# Side-chain replacements in a minibinder against a DUF7079 protein

The target was a DUF7079 domain-containing protein from Burkholderiales, and its sequence here may represent a single domain.

Target: MALTPEELTQRAPVWIALSDLFVGKELQDYDIRSIADRLLESGFTLDDIESILRDEVAPVFGSNLGALAVTEMEGWNDASVIEAVSQYLSNPPGWLQRQVLQWKPADKLVESRWRTVLSLITR

The starting design was a 90-residue minibinder: MEERVRELLRRALAGRSSPESGVLNLSVTEEEREAIVEYLRRLYRPHRGGVLVPVFPRKERDPETGREVKPVMIVLNPRALRILEEALAQ

Computed backbone of the complex, before any changes:
Amino acid sequence: MALTPEELTQRAPVWIALSDLFVGKELQDYDIRSIADRLLESGFTLDDIESILRDEVAPVFGSNLGALAVTEMEGWNDASVIEAVSQYLSNPPGWLQRQVLQWKPADKLVESRWRTVLSLITR
Amino acid sequence: MEERVRELLRRALAGRSSPESGVLNLSVTEEEREAIVEYLRRLYRPHRGGVLVPVFPRKERDPETGREVKPVMIVLNPRALRILEEALAQ
Repeated sequence: MALTPEELTQRAPVWIALSDLFVGKELQDYDIRSIADRLLESGFTLDDIESILRDEVAPVFGSNLGALAVTEMEGWNDASVIEAVSQYLSNPPGWLQRQVLQWKPADKLVESRWRTVLSLITR
Repeated sequence: MEERVRELLRRALAGRSSPESGVLNLSVTEEEREAIVEYLRRLYRPHRGGVLVPVFPRKERDPETGREVKPVMIVLNPRALRILEEALAQ
């Protein structure tokens, strides 16, 4: 099921912000605050943002060659994030679900970063 | 197999939506996918960057060879893209 242009426009800032959770470099406190601020400005509920992270962003960025080796990988440019997530969502639904079931490697790091962001959003 | 991997990556670079895009799309066998992952892991080991290689479990057949293939999407940040381009130019 493809996103409408309006849905794409609304989701793109959320995709970009959430992709920063998956970078290999050490994130500073101000990076985490920036992610939280961008998510708060998005207008999506927390439940929607968690669904976007789980179903749309994590399947694309959750695997990373060398991520477990604490690589200093920089983030992706905005246009590539949008292109990648949009292509992923355009795939047939059945095999997308299999990708999610096998997702793991940077789980602990991403989960820790997400918990910190969430604490800032919820105060 | 390394030369085959390099050719597949060159085709993926040529097929991008724009020269600035870090999104590479390939249609490869499981053996080719494993070789690509190993090639990229070795290429990026001396650098401070990683490469994301999502794997889609959908199976297809290559209409020219009849071999089973899978779509693979690789998303590179700008530094990783530059490093790959330089490696493939040699």

The site combined helical target residues, including V60, F61, S80, E83, A84, Q87 and Y88, with loops, notably the stretch from S63 to N77. It offered both nonpolar surface and acidic side chains.

All structures and outcomes were computed predictions, not measurements. Each step modified the incumbent, the best design so far. Replaced residues always belong to the binder, and the partners they contact to the target.

## Step 1: S21R and N25P

Loop residue S21 hydrogen-bonded to target E83, and strand residue N25 to target Q87. Against the starting design, the pair sharply lowered predicted affinity and was discarded. R21 formed a salt bridge with E83, but P25 merely packed on Q87, the binder shifted, and S17, V75 and N77 of the binder lost hydrogen bonds. One salt bridge apparently could not repay those losses.

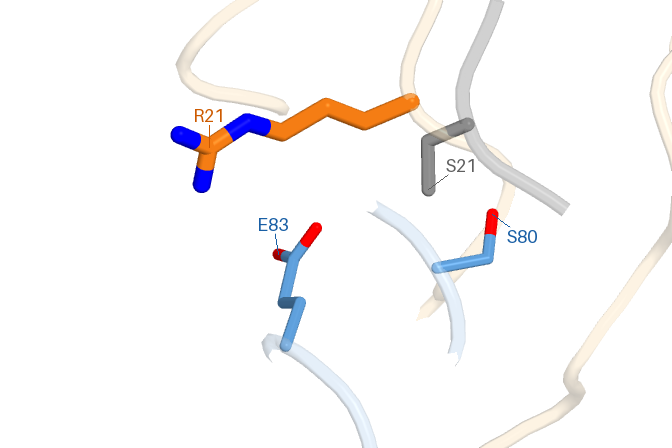
S21R near target S80 and E83, with the old side chain gray, the new one orange and target residues blue. The close-ups each come from a single predicted structure, whose polar contacts are dashed; a bond that most other predictions lack is treated as absent in the text.

## Step 2: R48F and V55K

Both positions lay in a loop, R48 grazing target E72 and V55 lacking a steady partner. The variant's predicted affinity sank below the incumbent's, so it was dropped. F48 packed on T71 and K55 brushed L101, while binder V75 and N77 lost hydrogen bonds and P54 left V60. The new contacts were probably poor compensation.

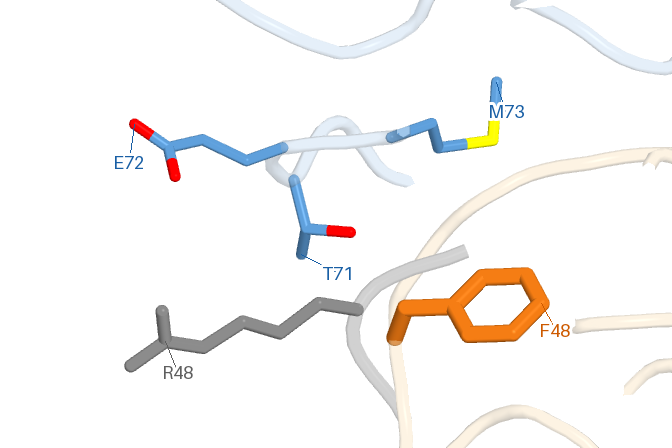
R48F beside target T71, E72 and M73.

## Step 3: L52P and F56L

In the same loop, L52 packed against target F61, N64 and W76, and F56 against Y88. Together the replacements shifted predicted binding favorably, giving a new incumbent. P52 retained F61 and W76, and L56 retained Y88. Both remained nonpolar, suiting these aromatic partners, but the contacts did not explain the gain.

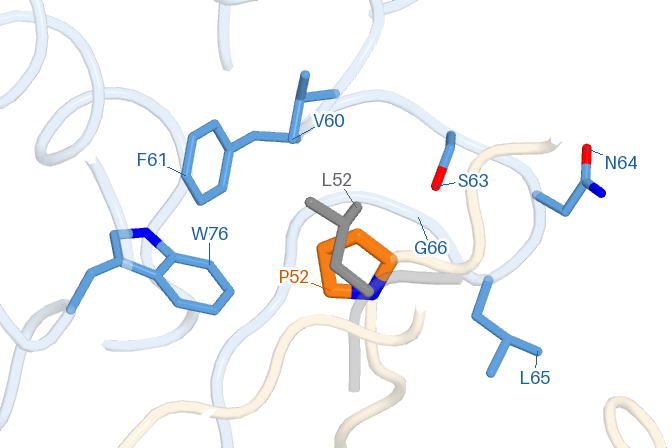
L52P among target F61, N64 and W76.

## Step 4: R33L and V51W

R33, in the second helix, had no steady contact, and loop residue V51 barely reached target L65. This pair weakened the modelled interaction and was set aside. L33 remained unengaged, while W51 packed on L68. The indole may have been too bulky for its place, although a cost from L33 could not be excluded.

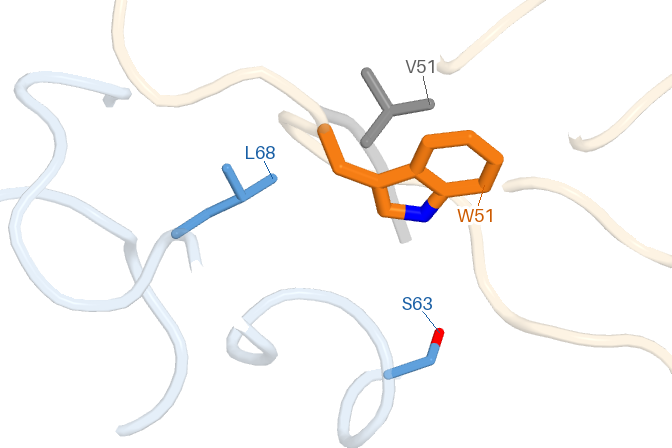
V51W near target S63 and L68, with the old binder superposed on the new pose.

## Step 5: P54N and V75A

Loop residue P54 rested on target V60, and strand residue V75 on F61, W76 and A84. The prediction was much poorer binding, and the incumbent stood. N54 hydrogen-bonded to the backbone of P59 and V60, and binder G49 gained a backbone bond to L68, but A75 scarcely touched W76. Lost nonpolar packing, or lost proline rigidity, plausibly outweighed the added bonds.

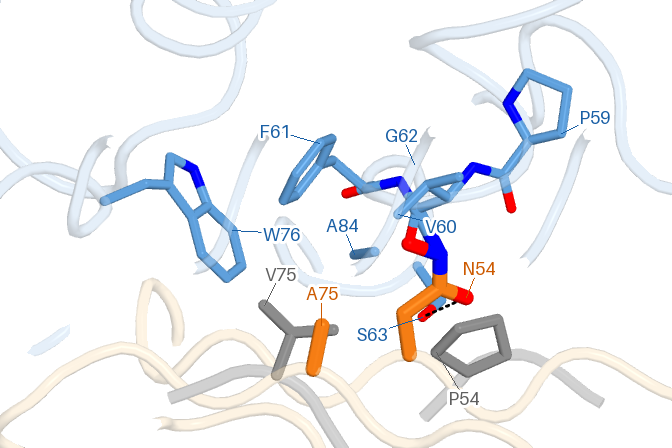
P54N and V75A with target P59, V60, F61, W76 and A84.

## Step 6: G49E and P52L

Loop residue G49 only skimmed target V70, while P52 lay against F61 and W76. Relative to the incumbent, these replacements raised predicted affinity, and both were carried forward alongside L56.

E49 packed on target M73 and hydrogen-bonded to the backbone of E74, despite the nearby like charge. The restored L52 regained N64. Elsewhere, binder E20 bonded to target N77, R48 packed on E72, and V53 paired its backbone with that of S63, although V75 left W76. A broader grip on the target's loops probably helped, but neither replacement could be credited alone.

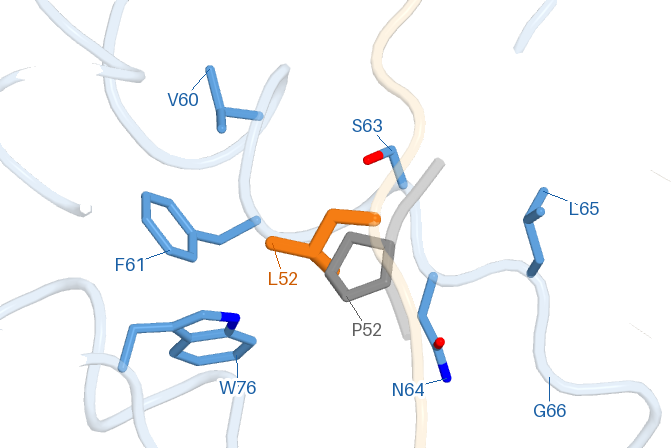
P52L among target F61, N64 and W76.

## Step 7: E49K and L52F

E49 engaged target M73 and E74, and L52 contacted F61, N64 and W76. Predicted affinity fell far below the incumbent's, and neither replacement was kept. K49 only grazed V70 and E72. F52 spread across F61, G62, S63, M73 and W76, but the pose moved and binder E20 and V51 lost backbone hydrogen bonds. Charge reversal brought no evident reward, and the larger ring may have displaced the loop.

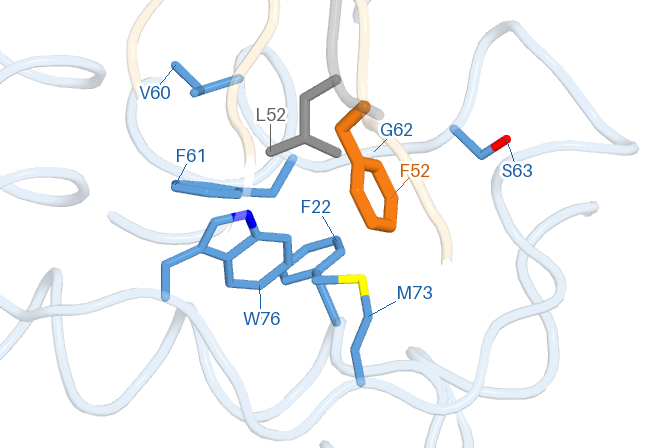
L52F with target F61, G62, S63, M73 and W76.

## Step 8: R48I and L52N

R48 now formed a salt bridge with target E72, while L52 occupied the F61–W76 patch. Placed in the incumbent, the pair moved predicted binding strongly for the worse and was rejected. I48 turned to L65 and L68, N52 touched only S63, and E49 and V51 lost hydrogen bonds. Each replacement seemed mismatched to its former partners, one lacking charge and the other nonpolar surface.

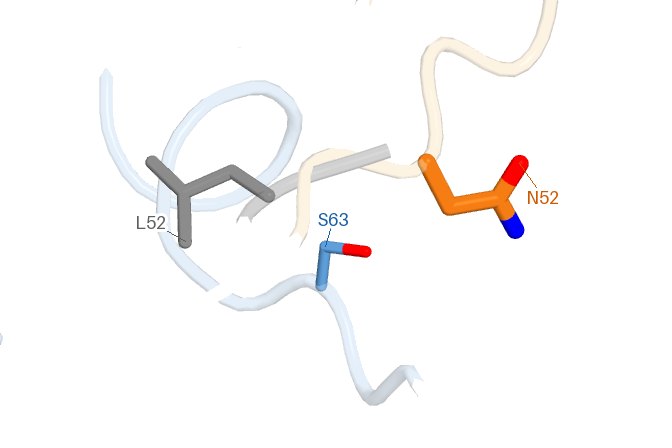
L52N near target S63, with the old binder overlaid on the new pose.

## Step 9: S21Y and M73F

S21 bonded to target E83, and the binder's strand residue M73 packed on A84 and Q87. These replacements greatly weakened the predicted interaction and were abandoned. No reliable arrangement of the complex emerged, so new contacts could not be assigned. Two aromatic rings may have crowded the target helix.

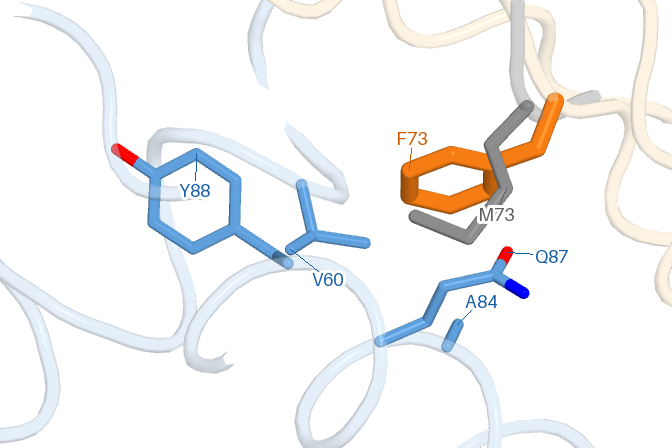
M73F near target V60, A84, Q87 and Y88.

## Step 10: V23T and V55I

Strand residue V23 lay against target S80, E83 and A84, and V55 now packed on L101. Much poorer binding was predicted, leaving the incumbent unchanged. T23 bonded to the S80 backbone and kept E83 but lost A84, while I55 barely reached L101. Binder E20 and E49 also lost hydrogen bonds. Threonine resembles valine in shape, but its hydroxyl may have suited this packing site poorly.

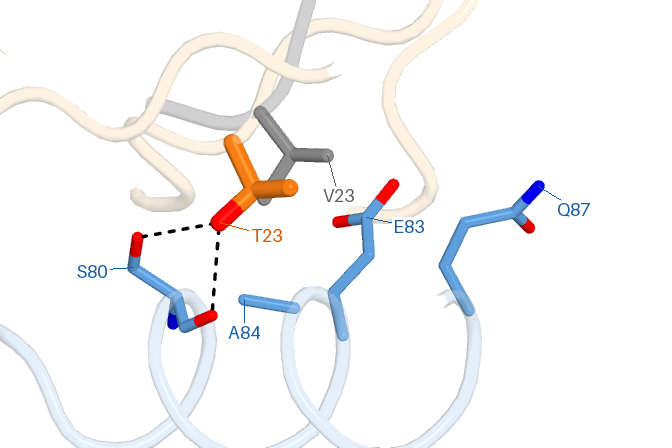
V23T against target S80, E83, A84 and Q87.

## Step 11: V51A and N77G

V51 made backbone hydrogen bonds to target N64 and L65 and packed on L65. Binder loop residue N77 bonded to the E74 backbone and packed on E74 and W76. The pair lowered predicted affinity from the incumbent's level and was not retained. A51 lost steady contact, G77 made only glancing ones, and E49 lost its hydrogen bond. Trimming both side chains probably loosened the hold on the target loop.

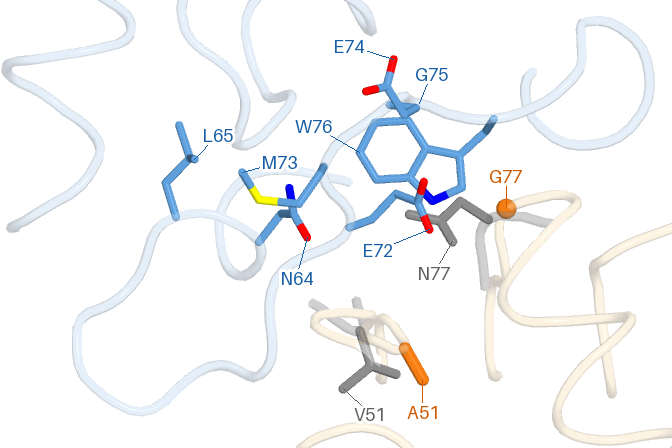
N77G and V51A with target N64, L65, E74 and W76.

## Step 12: S21A and R58M

S21 hydrogen-bonded to target E83, whereas loop residue R58 had no regular partner. The variant's computed affinity dropped far below the incumbent's, and it was discarded. M58 reached N91, but A21 barely met E83, and binder S17, E20 and E49 lost hydrogen bonds. Arginine, tyrosine and alanine at position 21 had all accompanied large losses, suggesting that both serine's small size and its hydroxyl mattered.

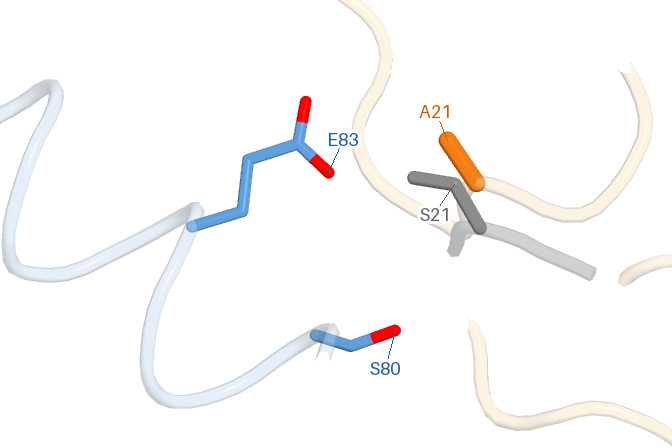
S21A beside target S80 and E83.

## Step 13: S17Y and V37Q

Loop residue S17 also bonded to target E83, and V37, in the second helix, packed on L65. The replacements shifted predicted binding unfavorably and were dropped. Q37 still contacted L65, but Y17 only brushed E83, and E20 and E49 lost their bonds. Tyrosine's hydroxyl probably lay too far from the backbone to stand in for serine's.

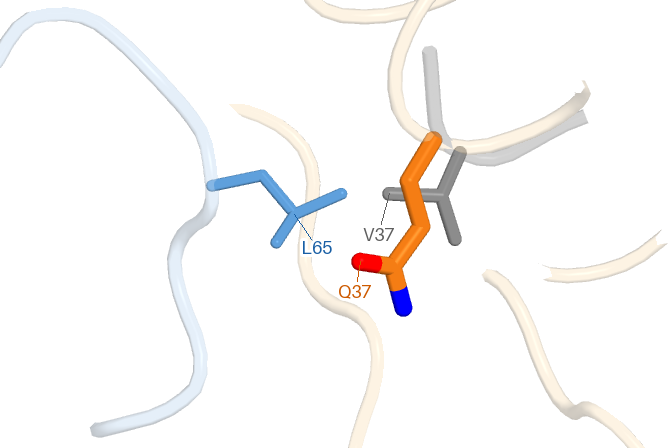
V37Q next to target L65.

## Step 14: G22Y and L52K

Loop residue G22 made a backbone hydrogen bond to target S80, and L52 sat against F61, N64 and W76. The modelled interaction weakened greatly, so the incumbent remained. Y22 packed on target N77, A79 and S80 and bonded through its backbone to E83. K52 still touched F61 and W76 and bonded to the F61 backbone. However, the binder shifted, its S17 and E20 bonds broke, and V23 left S80. Added bulk at 22 and charge at 52 were both plausible causes.

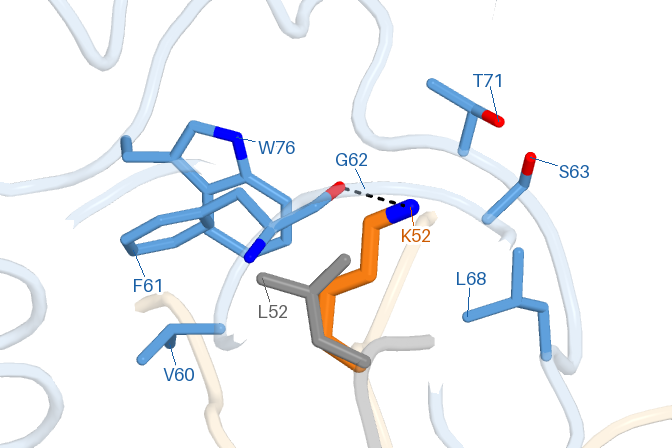
L52K among target V60, F61, S63 and W76.

## Step 15: E20S and V51I

The backbone of loop residue E20 bonded to target N77, and V51 held N64 and L65. Poorer binding was predicted, and neither replacement survived. S20 barely touched target N77 and S80. I51 kept L65 but lost the N64 bond, while P54 left S63 and L56 left Y88. Even one extra methylene may have disturbed the loop's fit, although E20S could equally have been responsible.

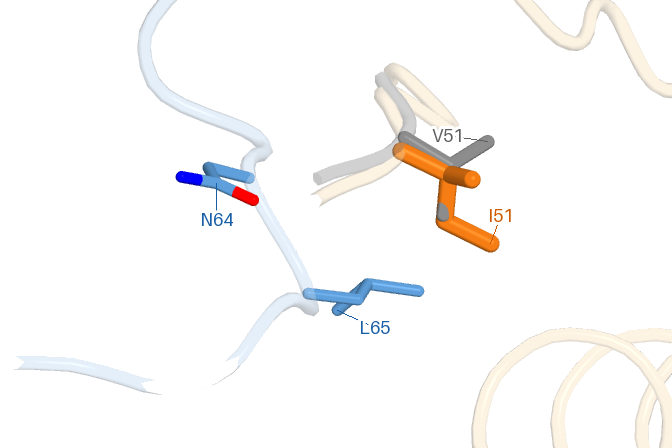
V51I beside target N64 and L65.

## Step 16: L52E and P54L

L52 packed on target F61, N64 and W76, and P54 on V60 and S63. Compared with the incumbent, the pair cut predicted affinity steeply and was rejected. In a shifted pose, L54 took over the former partners of L52, while E52 lay against target M73 and W76. Binder E20, R48 and E49 lost contacts. The aromatic patch apparently favored leucine over glutamate, at the cost of the loop's alignment.

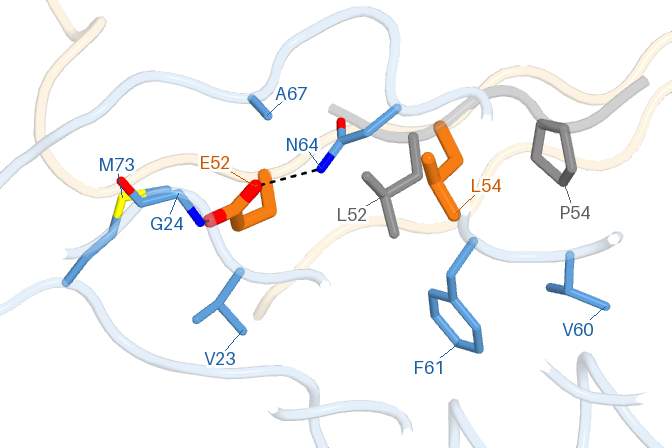
L52E and P54L near target V60, F61, N64 and M73, with the old binder superposed on the new pose.

## Step 17: L40F and V53K

L40, in the second helix, and loop residue V53 both packed on target L65, and V53 also made backbone hydrogen bonds to S63. Predicted affinity sank well below the incumbent's, a large loss that ruled the variant out. F40 had no steady contact, K53 moved to V60, and E49 and V51 lost hydrogen bonds. Dismantling the nonpolar cluster around L65 probably also undid the neighboring backbone pairing.

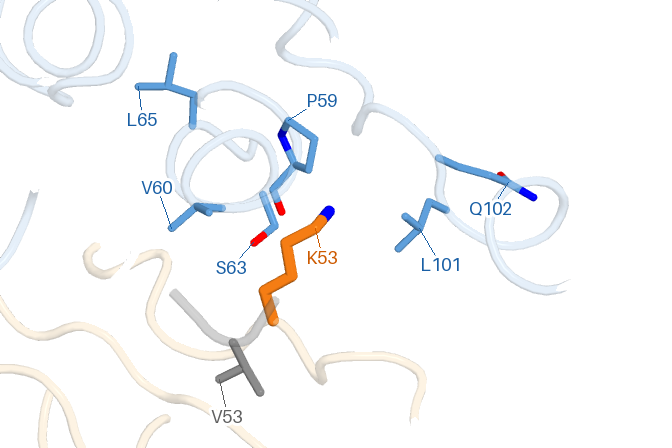
V53K with target V60, S63, L65 and L101.

## Step 18: E49G and P78R

E49 engaged target M73 and E74, while P78, in the third helix, lightly touched target G75, W76 and N77. The pair shifted predicted binding very unfavorably and was not adopted. G49 lost steady contact, R78 only grazed target N77, the pose moved, and V51 released N64 and L65. This was consistent with E49 anchoring the loop, though losing the proline may also have mattered.

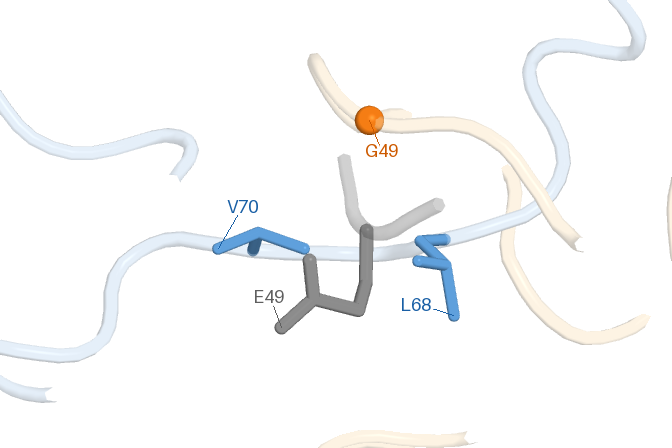
E49G near target L68 and V70, with the old binder overlaid on the new pose.

## The resulting design and the target's preferences

The best design came from step 6 and differed from the start only by G49E and F56L. Its interface was modelled with confidence, and its predicted binding was far better than the starting design's.

Final sequence: MEERVRELLRRALAGRSSPESGVLNLSVTEEEREAIVEYLRRLYRPHREGVLVPVLPRKERDPETGREVKPVMIVLNPRALRILEEALAQ

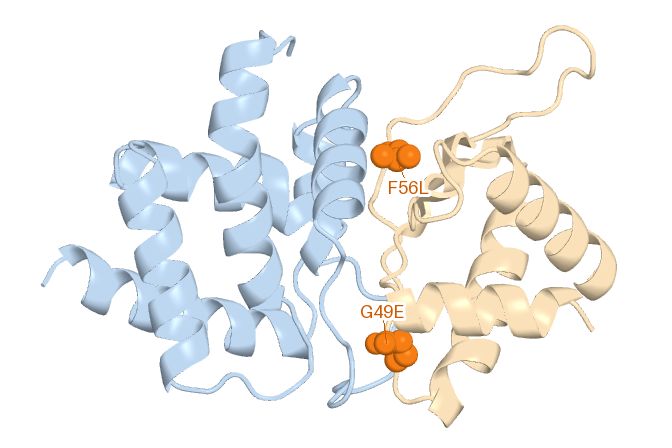
The whole final complex, with the target pale blue, the binder pale orange and side chains that differ from the start as orange spheres.

Because replacements came in pairs, preferences at single positions remained inferences. Along the target helix bearing E83, the predictions favored small hydrogen-bonding side chains at binder S17 and S21, glycine at 22, and an amide at N25 facing Q87. Binder V23, M73 and V75 supplied nonpolar packing around A84.

Along the target's loops, they favored valines at binder 51 and 53, whose backbones bonded to S63, N64 and L65 and whose side chains joined V37 and L40 around L65. Position 52 suited a nonaromatic hydrophobic residue against F61 and W76, with leucine in the best design and proline tolerated. Binder P54 and L56 covered V60 and Y88. At the acidic stretch, the predictions favored binder R48 opposite E72, with binder E49 and N77 bonding to the E74 backbone.

They disfavored added bulk near E83, polar, charged or aromatic residues at 52, resizing V51, and new contacts gained at the expense of the existing pose and its backbone hydrogen bonds.